User: The target is the sulfur carrier protein ThiS from Alteromonadaceae.

Target sequence: MINIEFNGQAQSLDAELNIEQLLALHQQAPEGIAVVLNGNIVTRSEWASTKLADQAKVRVFRAIAGG

Starting antibody Fv: VH: QVQLQQSGAELVRAGSSVKMSCKASGYSSSLSSINWVKQRPGQGLEWIGYIVPASSFSSYNEKFKGKTTLTVDRSSSTAYMQLRSLTSEDAAVYFCARGTFPSSGYTFIGFDSWGQGTTLTVSS VL: DIQMTQTTSSLSASLGDRVTISCRASQDIYKYLNWYQQKPDGTVKLLIYYASNLQSGVPSRFSGSGSGTDYSLTISNLEHEDIATYFCQQDYDEANTFGGGTKLEIK

Predicted complex (target, then binder):
Amino acid sequence: MINIEFNGQAQSLDAELNIEQLLALHQQAPEGIAVVLNGNIVTRSEWASTKLADQAKVRVFRAIAGG
Amino acid sequence: QVQLQQSGAELVRAGSSVKMSCKASGYSSSLSSINWVKQRPGQGLEWIGYIVPASSFSSYNEKFKGKTTLTVDRSSSTAYMQLRSLTSEDAAVYFCARGTFPSSGYTFIGFDSWGQGTTLTVSS
Amino acid sequence: DIQMTQTTSSLSASLGDRVTISCRASQDIYKYLNWYQQKPDGTVKLLIYYASNLQSGVPSRFSGSGSGTDYSLTISNLEHEDIATYFCQQDYDEANTFGGGTKLEIK
Repeated sequence: MINIEFNGQAQSLDAELNIEQLLALHQQAPEGIAVVLNGNIVTRSEWASTKLADQAKVRVFRAIAGG
Repeated sequence: QVQLQQSGAELVRAGSSVKMSCKASGYSSSLSSINWVKQRPGQGLEWIGYIVPASSFSSYNEKFKGKTTLTVDRSSSTAYMQLRSLTSEDAAVYFCARGTFPSSGYTFIGFDSWGQGTTLTVSS
Repeated sequence: DIQMTQTTSSLSASLGDRVTISCRASQDIYKYLNWYQQKPDGTVKLLIYYASNLQSGVPSRFSGSGSGTDYSLTISNLEHEDIATYFCQQDYDEANTFGGGTKLEIK
């Protein structure tokens, strides 16, 4: 079990996940988003290879279309 | 192939609580969620929330946060939904449904297995 | 919240007909759109996911199409078993919003 923060909300996870899996768990479709892990941008090509460590802080930003 | 078996119909007094169950059987080979859906008589489908058994993570439709609690017993592969402070507005059929995510790629598959529904009747 | 609109609430057609059921999202949902069939007895099953992928076990006379905000389900060669209500659903975000449904009757 690890404890992470997703968009400011604490969460406990029973399984070790990568960023791609975390996004799927939160039903965050990949189009139109940016991901920041511990203050660093993680590009879409890096999501599946970036595993979450205990105390990870993940921010997801959705691009605003038209406004 | 996963089958979802829901608990039987409920008749409950207004103001009280009810807890219904959704038991998964068969095998599951992927990350999944158990979603709950409300359907009032003659109405469409309304998503309530989901719980992810592997992590106990849950997320709720804002309309239902004060009404609903989702839990899971991983040892029995059973998800539960509790509704509190029942009113006539809560009388509905409640479905559980599995959401399945592929291990790679981002094609969400939707709710690929549905329970038979649990009918809730609320008496005054 | 993303709104999902099925403008046609009911539709009547003849056996063997081709029908198209429309669904519109209030914003781009990037093809994260599913179709469900609810039979008169209340049972629900998935027909189409990601706008156009046919779920296993679903007859090939069902097909889905669309992108952006506009999506459709097409049923070719209507059969008696197709009497049902059809719902679209977006799963682009956590809201998992359903359309209001389109009831299909066969005359």

Reply: All structures and effects discussed here are a model's predictions, plausible but untested by experiment.

User: Numbering each chain sequentially, what does heavy V52W do?

Reply: It is predicted to be harmful. Heavy Val52, in CDR-H2, only grazes target Leu25, and with tryptophan the complex cannot be modelled reliably. There may be too little room for so large a ring.

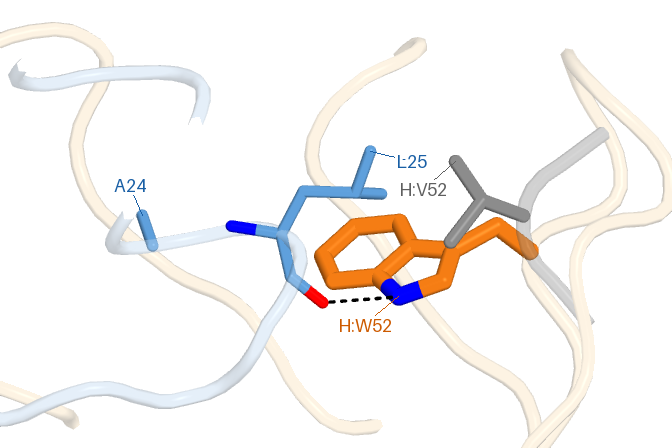
Heavy V52W, with the old side chain gray, the new one orange, and target Ala24 and Leu25 blue. Each close-up shows one of several predicted models, with close polar atoms joined by dashes; the text counts only contacts that most of the models share.

User: What about heavy F108W?

Reply: This mutation is predicted to be harmless, with no gain, so the starting design remains the template. Heavy Phe108, in CDR-H3, rests against target Gln27 and Ala29. Tryptophan might do likewise, but its placement is uncertain.

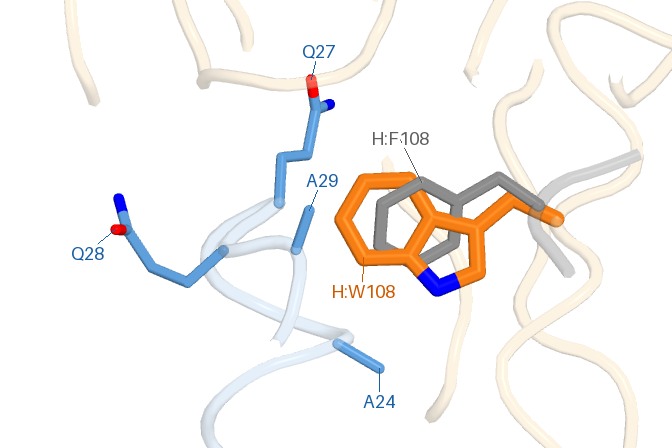
Heavy F108W beside target Ala24, Gln27, Gln28 and Ala29.

User: And light Q55H with light Y92F?

Reply: The pair is predicted to be harmless, and the template stays. Light position 55 makes no lasting target contact either way. In CDR-L3, light Tyr92 hydrogen-bonds to target Arg62 and the Glu31 backbone. Phenylalanine gives up those bonds, still packs against target Ala29 and Arg62, and gains a backbone hydrogen bond with Ala29. Heavy Phe108 also reaches target Gln28, so gains and losses may cancel.

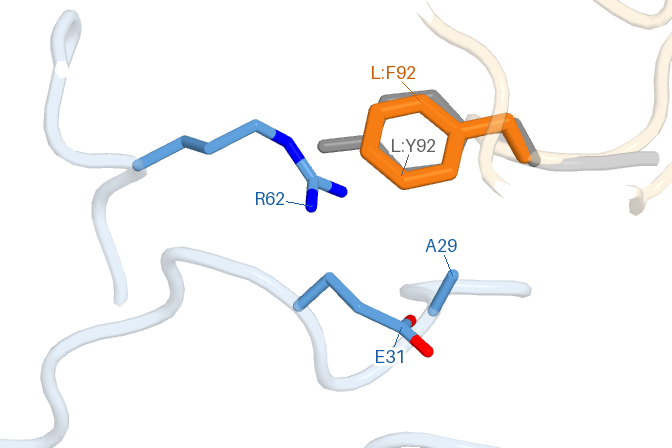
Light Y92F beside target Ala29, Glu31 and Arg62.

User: What if light Y92F comes with heavy G99F?

Reply: Together they are predicted to be helpful, and this mutant becomes the template. Heavy Gly99 has no stable target contact, whereas phenylalanine lies against target Gln27, which also gains a hydrogen bond from heavy Ser33. Light Phe92 packs against target Ala29 and Arg62 and bonds to both through its backbone. Heavy Tyr50 and Phe108 add packing on target His26 and Gln28, respectively. Filling space around target Gln27 plausibly helps, though neither mutation is tested alone.

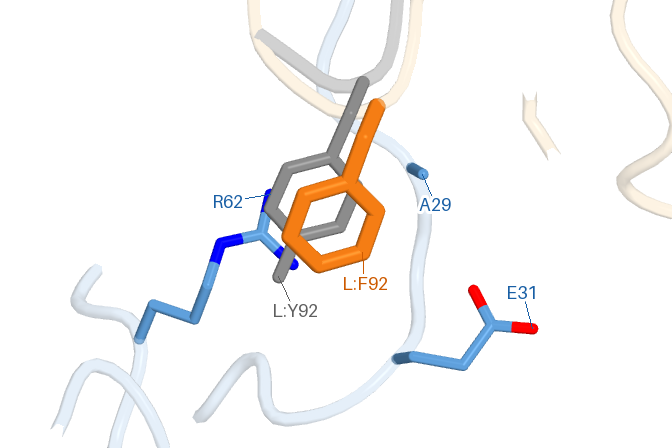
Light Y92F with target Ala29, Glu31 and Arg62.

User: How does light F92L fare from there?

Reply: It is predicted to be harmless, but is not adopted. Leucine retains both backbone bonds and the packing on target Arg62, suggesting the ring is dispensable. Some contacts disappear without evident cost, including the bond from light Asn96 to target Gln27.

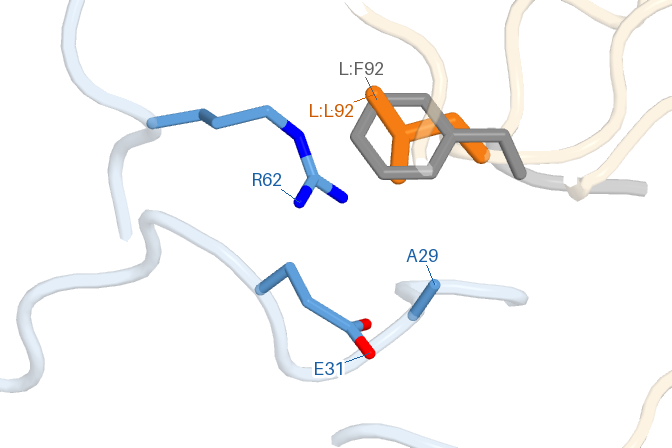
Light F92L near target Ala29, Glu31 and Arg62.

User: What about light Y30S plus light E94L?

Reply: This combination is predicted to be very harmful. In the template, light Tyr30 leans on target Glu31 and Ile64, while light Glu94 shares a backbone hydrogen bond with target Gln27. Serine probably cannot replace the ring's packing, and leucine may unsettle the loop, but the mutant has no dependable structure and the effects cannot be separated.

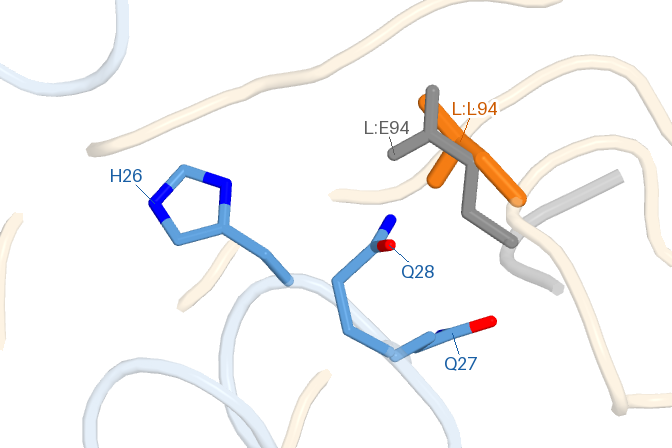
Light E94L beside target His26, Gln27 and Gln28.

User: And heavy Y50S with heavy F99I?

Reply: These are predicted to be harmless, leaving the template unchanged. Serine loses heavy Tyr50's packing on target His26 and Gln27 and its bond to the target Leu25 backbone, while heavy Ile99 only brushes target Gln27. New backbone bonds, from heavy Ala54 to target Asp14 and heavy Ser56 to target Ser12, may compensate.

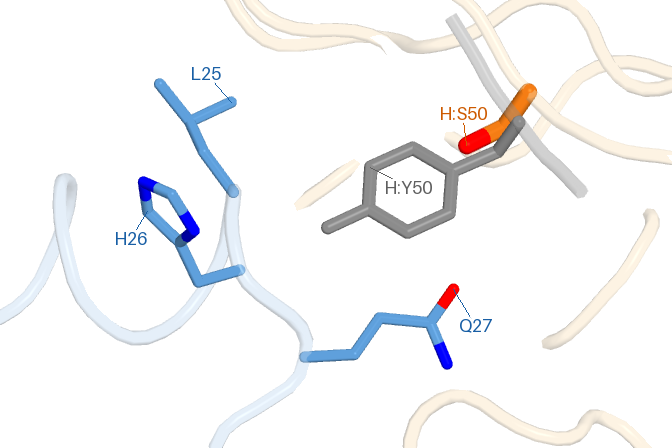
Heavy Y50S near target Leu25, His26 and Gln27.

User: What does heavy F108L do?

Reply: Leucine here is predicted to be harmful. Heavy Phe108 spans target Gln27, Gln28 and Ala29, and the mutant cannot be placed with confidence. Since tryptophan is tolerated in the starting design, this stretch may prefer a broad, flat ring to a branched side chain.

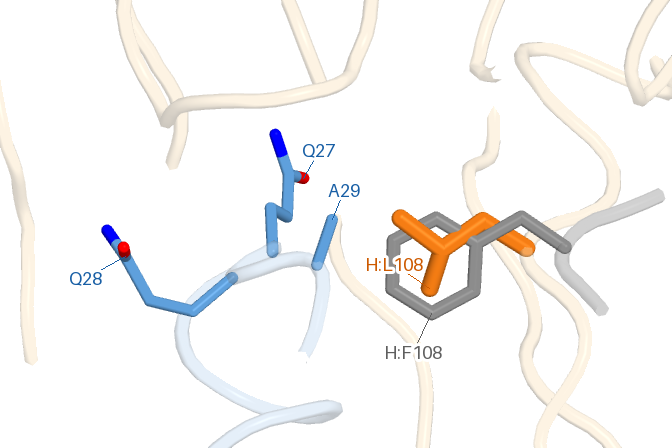
Heavy F108L with target Gln27, Gln28 and Ala29.

User: How about heavy Y50S with heavy F57T?

Reply: The prediction is that they are very harmful. They remove both rings that lie against target His26, one of which, heavy Phe57, also covers target Gln11. No trustworthy arrangement emerges. Because heavy Y50S is tolerated alongside F99I, the cause could be F57T or the loss of both rings at once.

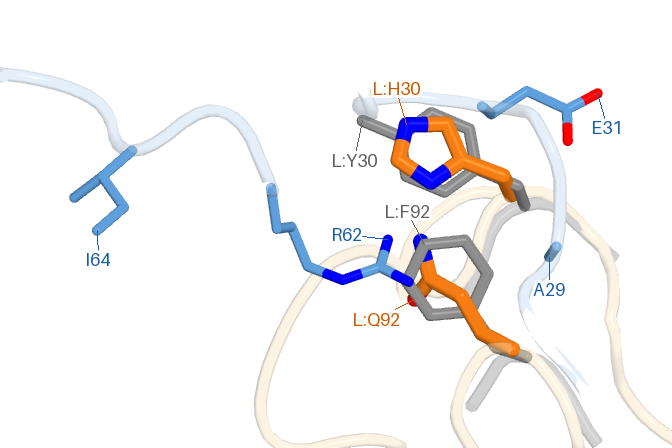
Light F92Q and Y30H near target Ala29, Glu31, Arg62 and Ile64.

User: And light Y30H with light F92Q?

Reply: That pair is predicted to be harmful. Light Tyr30 packs against target Glu31 and Ile64, and light Phe92 against target Ala29 and Arg62. The smaller, more polar replacements may cover this patch poorly, but their placement is uncertain and neither can be blamed alone.

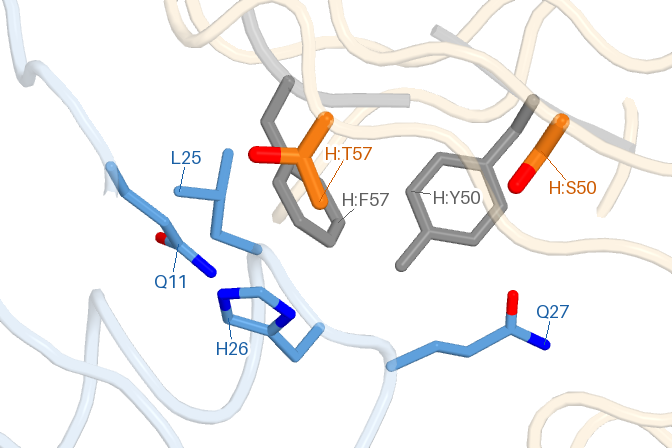
Heavy F57T and Y50S near target Gln11, Leu25, His26 and Gln27.

User: What happens with heavy A54V?

Reply: It is predicted to be very helpful and gives the new template. Heavy Ala54 has no persistent target contact, but valine forms a backbone-to-backbone hydrogen bond with target Asp14. Packing also appears between heavy Ser55 and target Gln11, heavy Tyr106 and target Ala24, and light Gln27 and target Gly66. Valine's branched side chain favors an extended backbone, which may align CDR-H2 with the target.

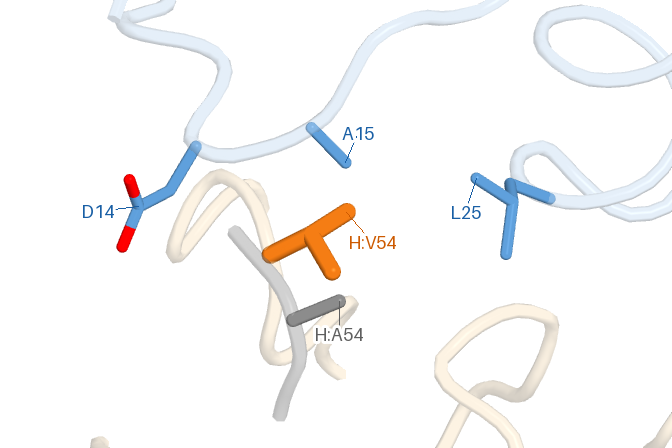
Heavy A54V beside target Asp14, Ala15 and Leu25.

User: And heavy S32H?

Reply: This mutation is predicted to be helpful and joins the template. Serine and histidine alike, in CDR-H1, only skim target Leu25, and light Gln27 loses its contact with target Gly66. The contacts do not explain the gain.

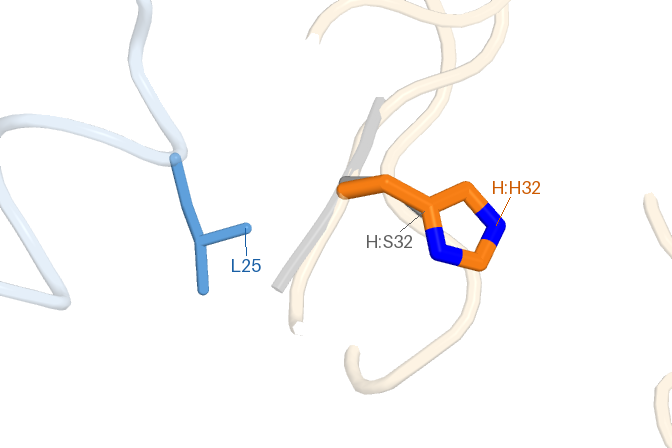
Heavy S32H next to target Leu25.

User: What about heavy S55N with heavy F108Y?

Reply: Together they are predicted to be very harmful. Heavy Ser55 lightly touches target Gln11 through Leu13, and asparagine adds a bond to the target Ser12 backbone. Heavy Tyr108 bonds to the target Gln28 backbone but gives up packing on target Ala24, Gln27 and Gln28. Heavy Ser33 and Asn35 also lose their bonds to target Gln27, and heavy Leu31 leaves target Leu17. The new bonds apparently cannot repay these losses, though each mutation's share is unknown.

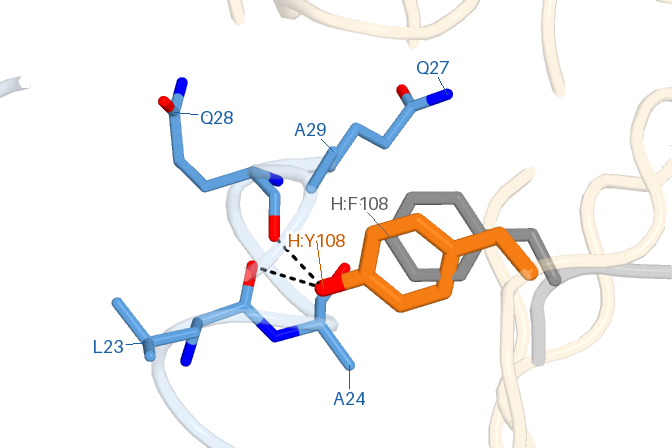
Heavy F108Y among target Leu23, Ala24, Gln27, Gln28 and Ala29.

User: How does heavy F101Y fare?

Reply: The added hydroxyl is predicted to be harmful. Heavy Phe101 sits on target Ala24 and Leu25. Tyrosine keeps the first but leaves the second, hydrogen-bonding to target Glu20, while heavy Tyr106 loses contacts with target Ala24 and Gln28. The polar partner may draw the ring off its hydrophobic patch.

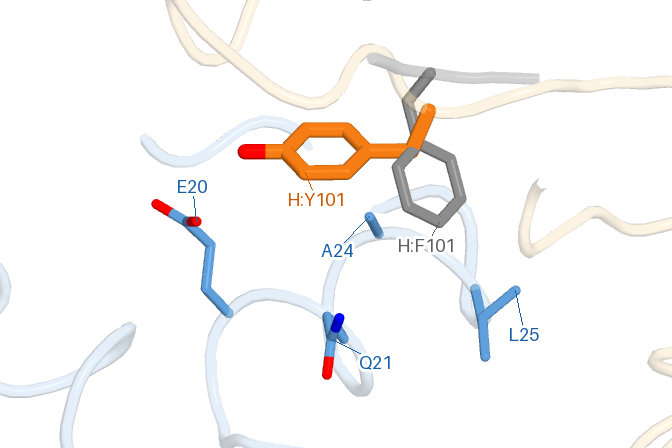
Heavy F101Y with target Glu20, Gln21, Ala24 and Leu25.

User: And heavy F101S?

Reply: Serine is also predicted to be harmful. It scarcely reaches target Ala24 and loses target Leu25, while heavy Leu31 loses target Gln21. Both replacements thus give up target Leu25, suggesting that nonpolar cover there matters.

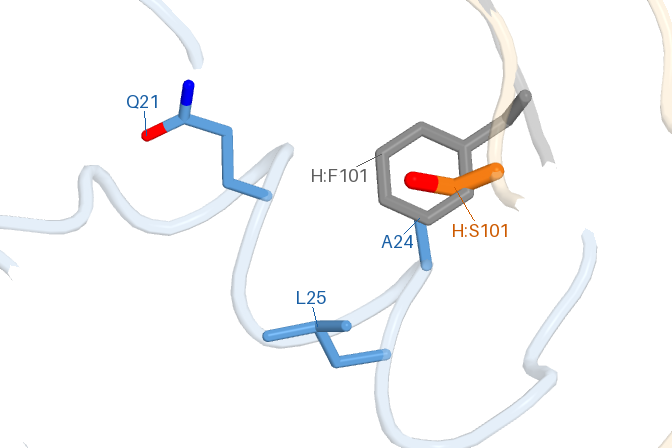
Heavy F101S near target Gln21, Ala24 and Leu25.

User: Which design comes out best overall?

Reply: The template carrying heavy S32H, A54V and G99F with light Y92F, which is predicted to be far better than the start.

Its sequence: VH: QVQLQQSGAELVRAGSSVKMSCKASGYSSSLHSINWVKQRPGQGLEWIGYIVPVSSFSSYNEKFKGKTTLTVDRSSSTAYMQLRSLTSEDAAVYFCARFTFPSSGYTFIGFDSWGQGTTLTVSS VL: DIQMTQTTSSLSASLGDRVTISCRASQDIYKYLNWYQQKPDGTVKLLIYYASNLQSGVPSRFSGSGSGTDYSLTISNLEHEDIATYFCQQDFDEANTFGGGTKLEIK

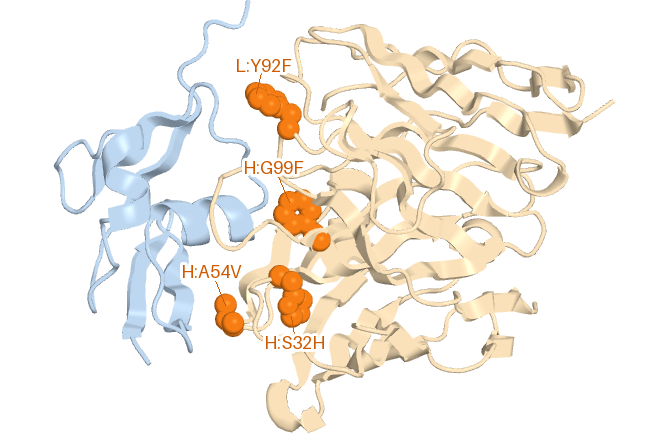
The final complex, with the target pale blue, the binder pale orange and the mutated side chains as orange spheres.

User: What does this target want from a binder?

Reply: The predictions favor surrounding target Gln27 with rings and hydrogen bonds: heavy Tyr50, Phe99 and Phe108 pack against it, while heavy Ser33 and Asn35, light Asn96 and the light Glu94 backbone bond to it. Heavy position 108 appears to need a broad aromatic face, and heavy 101 a phenylalanine over target Ala24 and Leu25, with heavy Leu31 and Tyr106 packing nearby.

On one flank, they favor valine at heavy 54, whose backbone meets target Asp14 alongside a salt bridge from heavy Arg74, and keeping heavy Phe57 over target Gln11 and His26. On the other, light Tyr30 and Tyr32 cover target Glu31, and light 92 accepts phenylalanine or leucine against target Arg62. Histidine is preferred to serine at heavy 32 for unclear reasons.

The predictions discourage tryptophan at heavy 52, shrinking heavy 50 and 57 together, and replacing light Tyr30 along with light 92 or 94. They also suggest avoiding a new hydrogen bond that comes at the cost of packing by heavy 101 or 108.